Editing a nanobody against a RusA family endodeoxyribonuclease

The target is a RusA family crossover junction endodeoxyribonuclease from Gulosibacter, possibly a single domain of the full protein.

Target sequence: MSIDFTVEGVPAPQGSKNAFVTQKQGERPRAVVVDKNPDALKAWREQVRVAARATGARIERGVPVRVDLIFWMPRGKTVKRELPTVKPDLDKLTRAIGDALTDSWLIADDSQIVTSTQTKKYATETEPAGVRIRVTQLEGN

The site combines one face of a helix with a nearby strand and loops. The binder is a 115-residue nanobody, and numbering runs sequentially along each chain, without an antibody scheme.

Starting nanobody: QVQLVESGGGLVQAGGSLRLSCAASGFTVSRHNMYWYRQAPGKEREWVAAILSDGDATEYADSVKGRFTISRDNAKNTVYLQMNSLKPEDTAVYYCYVGMDANYWGQGTQVTVSA

Computed backbone of the complex, before any changes:
Amino acid sequence: MSIDFTVEGVPAPQGSKNAFVTQKQGERPRAVVVDKNPDALKAWREQVRVAARATGARIERGVPVRVDLIFWMPRGKTVKRELPTVKPDLDKLTRAIGDALTDSWLIADDSQIVTSTQTKKYATETEPAGVRIRVTQLEGN
Amino acid sequence: QVQLVESGGGLVQAGGSLRLSCAASGFTVSRHNMYWYRQAPGKEREWVAAILSDGDATEYADSVKGRFTISRDNAKNTVYLQMNSLKPEDTAVYYCYVGMDANYWGQGTQVTVSA
């Protein structure tokens, strides 16, 4: 059995901490106009959790799974490099997905993941920023 | 330019209802997952509801399920949050959100529920 879905959004890394600047409006440094400095990782994990729950799938504890991930990272307008050899790190992006899958109950525990592939590349017009997640139930244990 | 503008907040007695609107520009709401979040004073921002681009599937936080309904009107490029049976703990600033090439948040609309 294989569950395959995509989540649009800006992938965020687990284990990175942001130092957010908050200042009064109209002063330097700039005020936070983007709504009181929300935690991008928390929002991203919730978006993945919501999409995973919407699949309706639940794989029991102890069942081995394969997880395949493709991350499409936002590309800045001036970026000339073809592949995203910059932060966030691929392993930290992957950790956030594992946590979200467990929080969604699609898998019971990260330890069920016995095989995994991950790719990080830039978004395009036809492949918008986000993640494709494929969870494949493997033969019994 | 992507912009989200919330409206419809206000003061309401417990048990009452409000409908929030999120008018979107710079993108088509039907092609993206759209979300409502809220933030009460002194608390972290929390997810409330989502409407997915695929089939208009909806999901809700447990604290609001059965009381709140997210919907959208594609002709008006607008997302709604119908809030019924409001409780004092629903008091918060409510934000519309979409994740695309960046994280886009509205400015928020205040909802205050009096006992």
């Amino acid at each position: 059995m294989s569950i395959d879905f995509t989540v649009e959004g800006v992938p965020a890394p687990q284990g990175s901490k942001n130092a957010f600047v908050t200042q009064k409006q109209g002063e330097r440094p700039r005020a936070v106009v983007v709504d009181k400095n929300p935690d991008a990782l928390k929002a991203w994990r919730e978006q993945v959790r919501v999409a995973a729950r919407a699949t309706g799938a639940r794989i029991e504890r102890g069942v081995p799974v394969r997880v395949d991930l493709i991350f499409w990272m936002p590309r800045g307008k001036t970026v000339k490099r073809e592949l995203p050899t910059v932060k966030p790190d691929l392993d930290k992006l992957t950790r956030a997905i594992g946590d979200a899958l467990t929080d969604s109950w699609l898998i019971a525990d990260d330890s069920q993941i016995v095989t995994s592939t991950q790719t990080k590349k830039y978004a395009t017009e036809t492949e918008p920023a986000g993640v494709r997640i494929r969870v494949t139930q493997l033969e019994g244990n | 330019q992507v912009q989200l503008v919330e409206s419809g907040g206000g003061l309401v007695q417990a048990g009452g209802s409000l409908r929030l609107s999120c008018a979107a520009s710079g993108f088509t709401v039907s092609r993206h997952n759209m979300y409502w979040y809220r933030q009460a004073p002194g608390k972290e921002r929390e997810w409330v509801a989502a409407i997915l681009s695929d089939g208009d599937a909806t999901e809700y936080a447990d604290s609001v399920k059965g009381r709140f309904t997210i919907s959208r009107d594609n002709a008006k490029n607008t997302v709604y949050l119908q809030m019924n049976s409001l409780k004092p703990e629903d008091t918060a600033v409510y934000y519309c959100y979409v994740g695309m090439d960046a994280n886009y948040w509205g400015q928020g609309t205040q909802v205050t529920v009096s006992a």

At the outset, binder H32 in CDR1 hydrogen-bonds to and rests against target E8, while N103 in CDR3 lies against target V10. On the helix, binder Y35 and Y97 meet target Q47, W47 covers target E46 and V50, and E59 also touches V50. Framework residues E44 and R45 hold target K42 through a salt bridge and a backbone hydrogen bond, respectively. All structures and binding effects here are model predictions, so experiments might show something different.

1. A50Y+M100V makes a far poorer predicted binder than the starting design. Beforehand, A50 in CDR2 grazes target V50, and M100 in CDR3 brushes target E8, G9, V10 and A129. The candidate has no reliable placement on the target. A bulky ring at 50 or a branched side chain at 100 may fit badly, but the two effects cannot be separated.

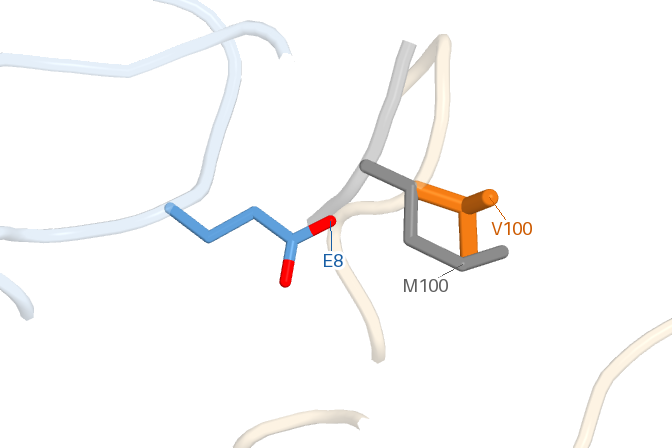
M100V beside target E8, overlaid on the earlier pose, with the old side chain gray, the new one orange and the target blue. Throughout, dashed lines are the polar contacts of just the one model drawn; the text goes by what most predictions agree on, which may be fewer bonds.

2. With H32R, predicted affinity falls sharply. The original histidine hydrogen-bonds to target E8, whereas the arginine version finds no convincing binding mode. Arginine can pair with glutamate in principle, so the loss suggests that shape matters more here than opposite charge.

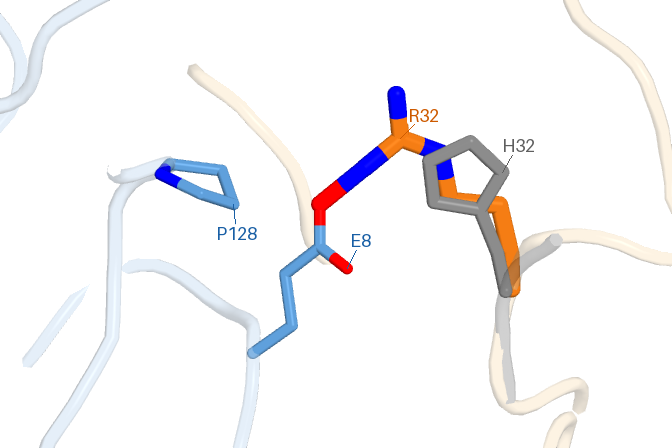
H32R with target E8 and P128.

3. H32K also underperforms badly in silico. Lysine offers target E8 a positive charge on a flexible chain, but the complex becomes uncertain. The compact histidine ring may position its hydrogen bond in a way that a long chain cannot copy.

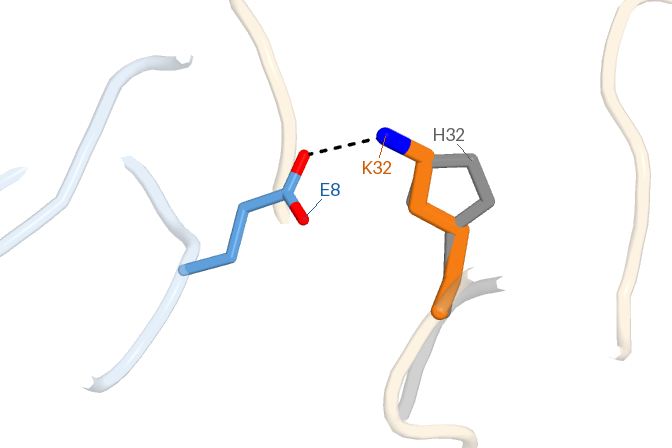
H32K next to target E8.

4. The modelled interaction gets much weaker with H32N. Asparagine can mimic one of histidine's ring nitrogens as a donor, yet no dependable pose emerges. It may lack the reach or flat surface that histidine presents to target E8.

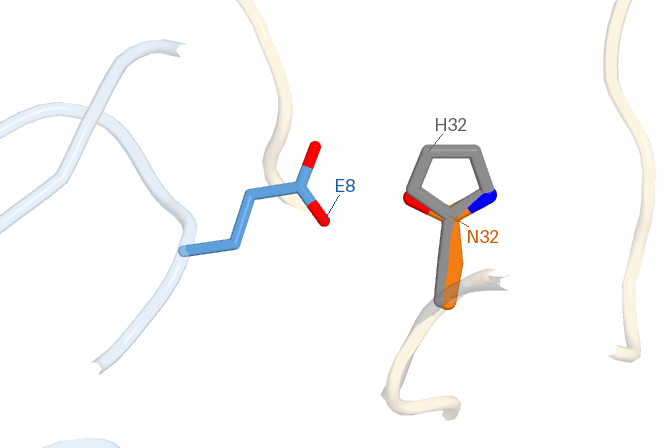
H32N and target E8, superimposed on the earlier pose.

5. E59V+N103M is expected to hurt considerably. In the starting design, E59 in CDR2 lies against target V50 and N103 against target V10. Hydrophobic replacements would seem to suit those valines, but the candidate cannot be placed with confidence, and neither edit can be blamed individually.

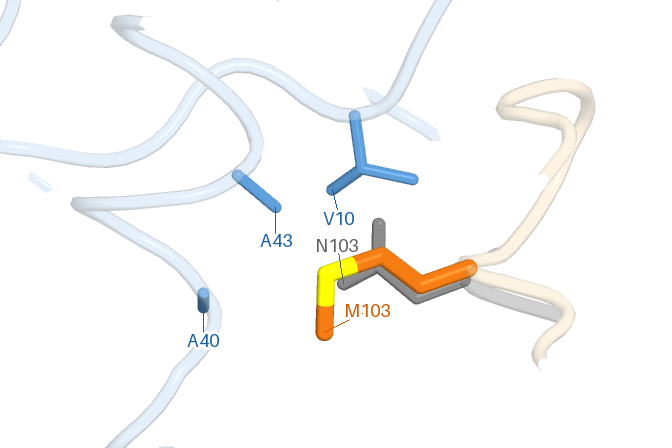
N103M among target V10, A40 and A43.

6. H32Q+Y35I+Y97L lowers predicted affinity steeply, so the starting design is still the current lead. The edits remove the ring facing target E8 and both tyrosines on target Q47, including the hydrogen bond from Y97. No trustworthy pose remains, plausibly because two parts of the interface are disturbed together.

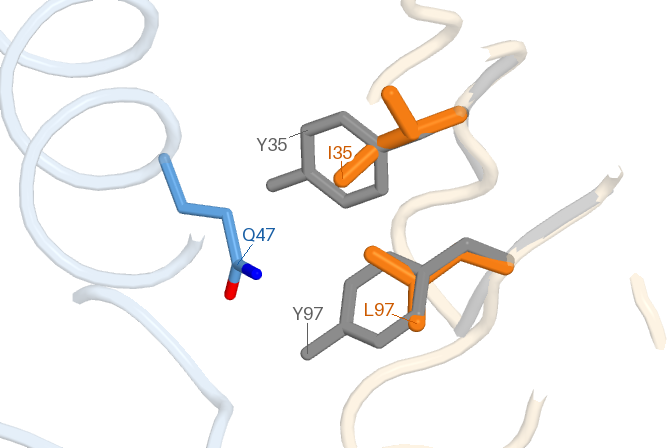
Y35I and Y97L around target Q47, laid onto the earlier pose.

7. R31H+D101N raises predicted affinity and becomes the current lead. In CDR1, H31 grazes target E8 just as arginine did. In CDR3, N101 keeps light contact with target V10, P74 and A129 and also reaches A123. Both edits replace a charged residue at the rim with a largely neutral one, but the small contact changes do not explain the gain.

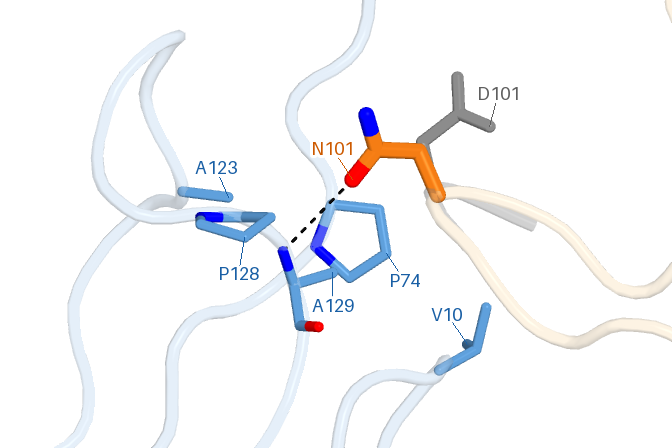
D101N with target V10, P74, A123, P128 and A129.

8. H32F gives a much poorer predicted binder than the current lead. Phenylalanine retains a flat ring but cannot hydrogen-bond to target E8, and the binding mode is unresolved. Together with the arginine, lysine and asparagine results, this suggests that the position needs both ring shape and polarity.

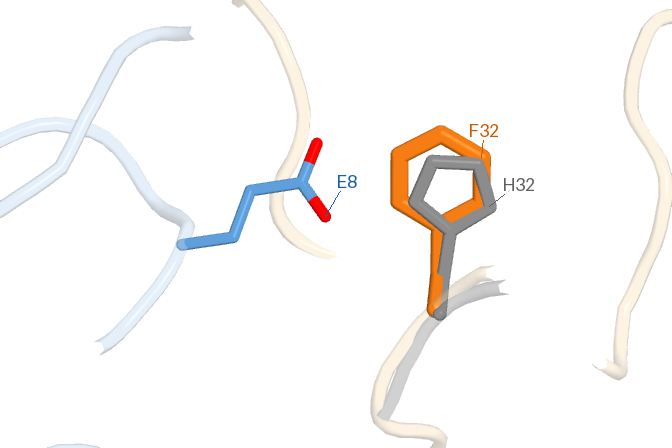
H32F near target E8, overlaid on the earlier pose.

9. Predicted affinity drops a long way with M100N. The CDR3 methionine only skims target E8, G9, V10 and A129, yet the asparagine candidate has no credible placement. Such light contacts hardly account for the loss, though a long nonpolar chain might shield this patch or support the loop.

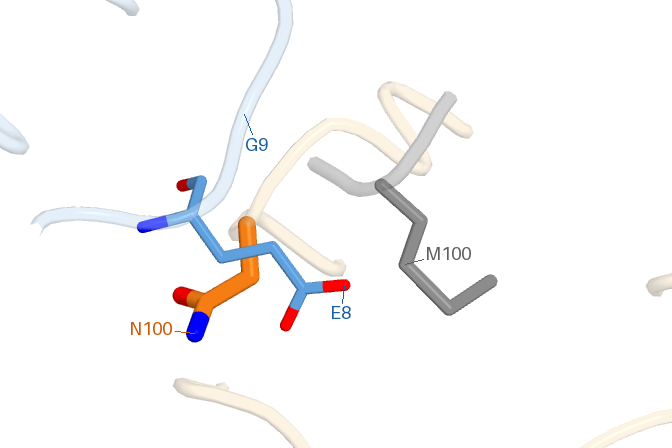
M100N with target E8 and G9, set onto the earlier pose.

10. E59Y greatly weakens the modelled interaction. In the current lead, E59 rests on target V50 and forms a salt bridge with target R53. Tyrosine adds bulk and removes the negative charge, either of which could explain why the candidate lacks a well-defined pose.

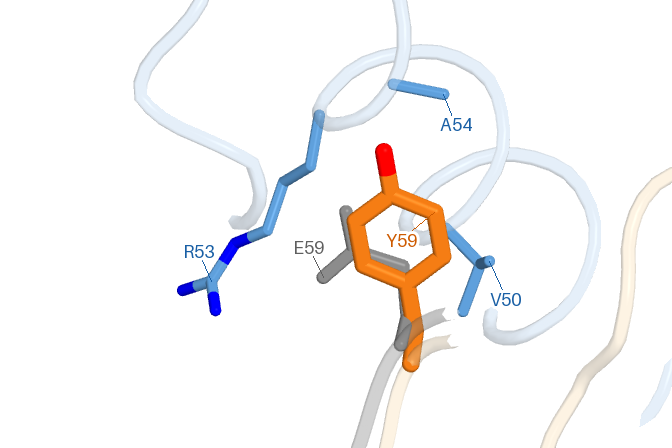
E59Y facing target V50, R53 and A54.

11. G99A outperforms the current lead in silico and is carried forward. Like glycine, alanine at this CDR3 position makes only glancing contact with target E8, G9 and Q47, so the contacts offer no explanation. The added methyl group may restrict the backbone and steady the loop.

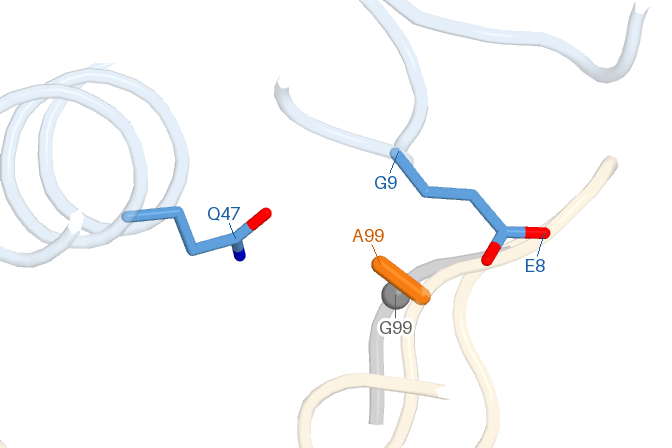
G99A beside target E8, G9 and Q47.

12. E59Y+A99H is expected to hurt severely. It removes the salt bridge to target R53 and puts a ring where alanine sits near target E8, G9 and Q47, leaving no reliable complex. E59Y already does badly alone, so this says little about histidine at 99.

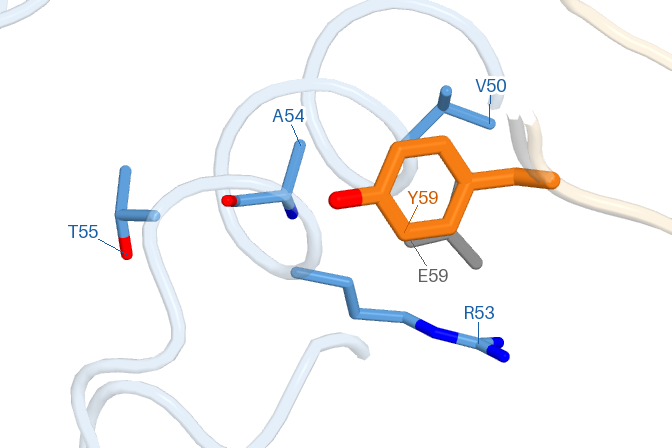
E59Y with target V50, R53, A54 and T55, superimposed on the earlier pose.

13. With Y35H+G55R+A57I the modelled interaction gets stronger, and all three edits enter the current lead. In CDR2, I57 settles against target A54, which alanine only grazed, and R55 brushes the same residue where glycine had no consistent contact. In CDR1, H35 touches target Q47 more lightly than tyrosine did. Better hydrophobic packing by isoleucine is a plausible source of the gain, but no candidate isolates it.

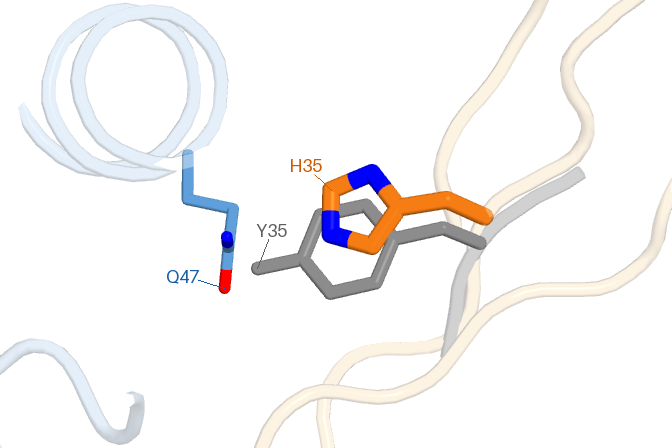
Y35H next to target Q47.

14. Y97E causes a large fall in predicted affinity. Glutamate at this CDR3 position still hydrogen-bonds to target Q47, but the packing supplied by tyrosine is gone. A hydrogen bond alone appears insufficient, and partly burying a new charge may add a cost.

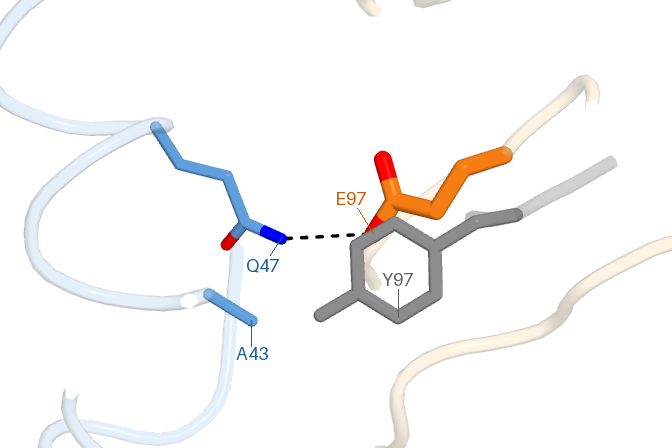
Y97E with target A43 and Q47.

15. M100N+N101Y underperforms by a wide margin in silico. In the current lead, M100 now lies against target E8, while N101 skims target V10, P74 and A129. The candidate's placement is uncertain. Losing methionine may be enough to explain the result, as in candidate 9, so the effect of Y101 is unknown.

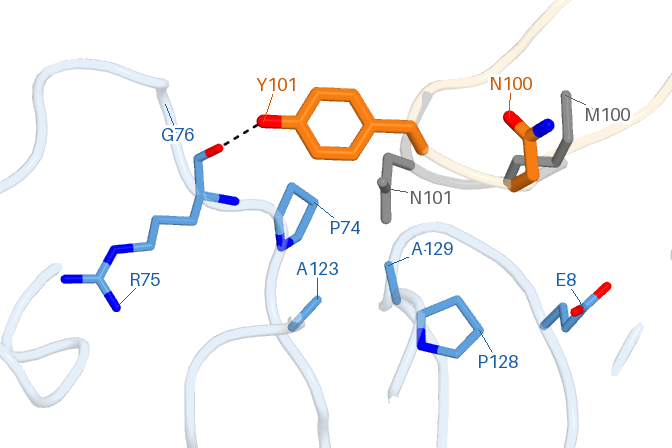
M100N and N101Y amid target E8, P74, R75, G76, A123, P128 and A129.

16. A50V+Y97L+A102M yields a far poorer predicted binder. Leucine cannot reproduce the hydrogen bond from Y97 to target Q47. The other edits enlarge binder A50 and A102, which lightly touch target V50 and V10, respectively. Without a dependable pose, loss of the tyrosine cannot be distinguished from crowding.

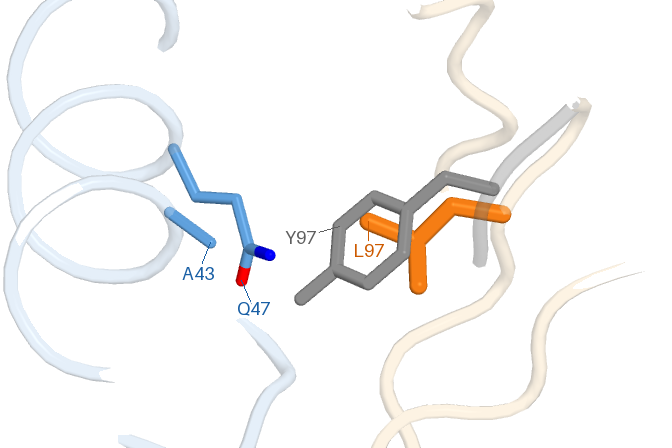
Y97L near target A43 and Q47.

17. Predicted affinity falls with R55Y+A99P+N101S, and the current lead stays. P99 presses more closely on target Q47, Y55 loses the light contact with target A54, and S101 keeps those with target V10, P74 and A129. Elsewhere, binder Y37, W47 and A50 gain packing against target A43, R49 and V50, respectively, while M100 loses its packing on target E8. Extra contact along the helix may not compensate for a looser hold on the strand, though no single edit is shown to be responsible.

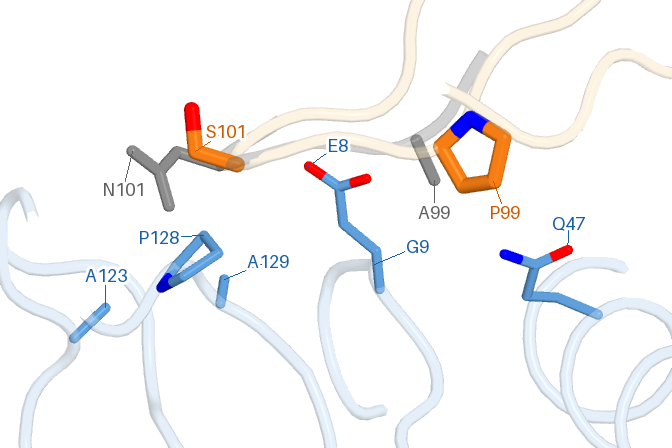
A99P and N101S with target E8, G9, Q47, A123, P128 and A129.

The best design overall is candidate 13, which carries R31H+Y35H+G55R+A57I+G99A+D101N. It is a far better predicted binder than the starting nanobody, and its interface is modelled with confidence.

Final nanobody: QVQLVESGGGLVQAGGSLRLSCAASGFTVSHHNMHWYRQAPGKEREWVAAILSDRDITEYADSVKGRFTISRDNAKNTVYLQMNSLKPEDTAVYYCYVAMNANYWGQGTQVTVSA

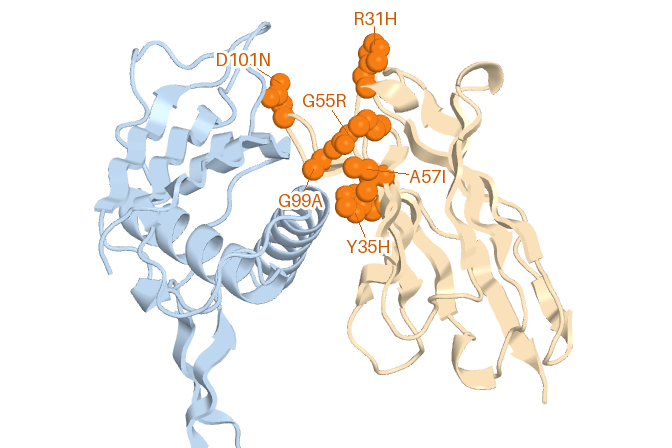
The whole final complex, with the target pale blue, the binder pale orange and the side chains that differ from the start as orange spheres.

On the target's strand, the predictions favor histidine at binder position 32 to hydrogen-bond with target E8, and methionine at 100 to lie against it. On the helix, they favor tyrosine at 97, which gives target Q47 both packing and a hydrogen bond, and glutamate at 59, which covers target V50 and pairs with R53.

The final model also uses binder residues that no candidate tests. Y37 hydrogen-bonds to target E46, W47 and L52 supply nonpolar surface for target V50, and E44 and R45 hold target K42. Binder K65 sits near the like-charged target R53, with unknown effect.

The predicted gains come from positions around this core: alanine at 99, H31 together with N101, and H35 together with R55 and the hydrophobic I57. The predictions argue against replacing H32 with a residue that offers only charge, polarity or a ring, trading M100 for a short polar side chain, exchanging E59 for a neutral aromatic, or giving up the ring of Y97.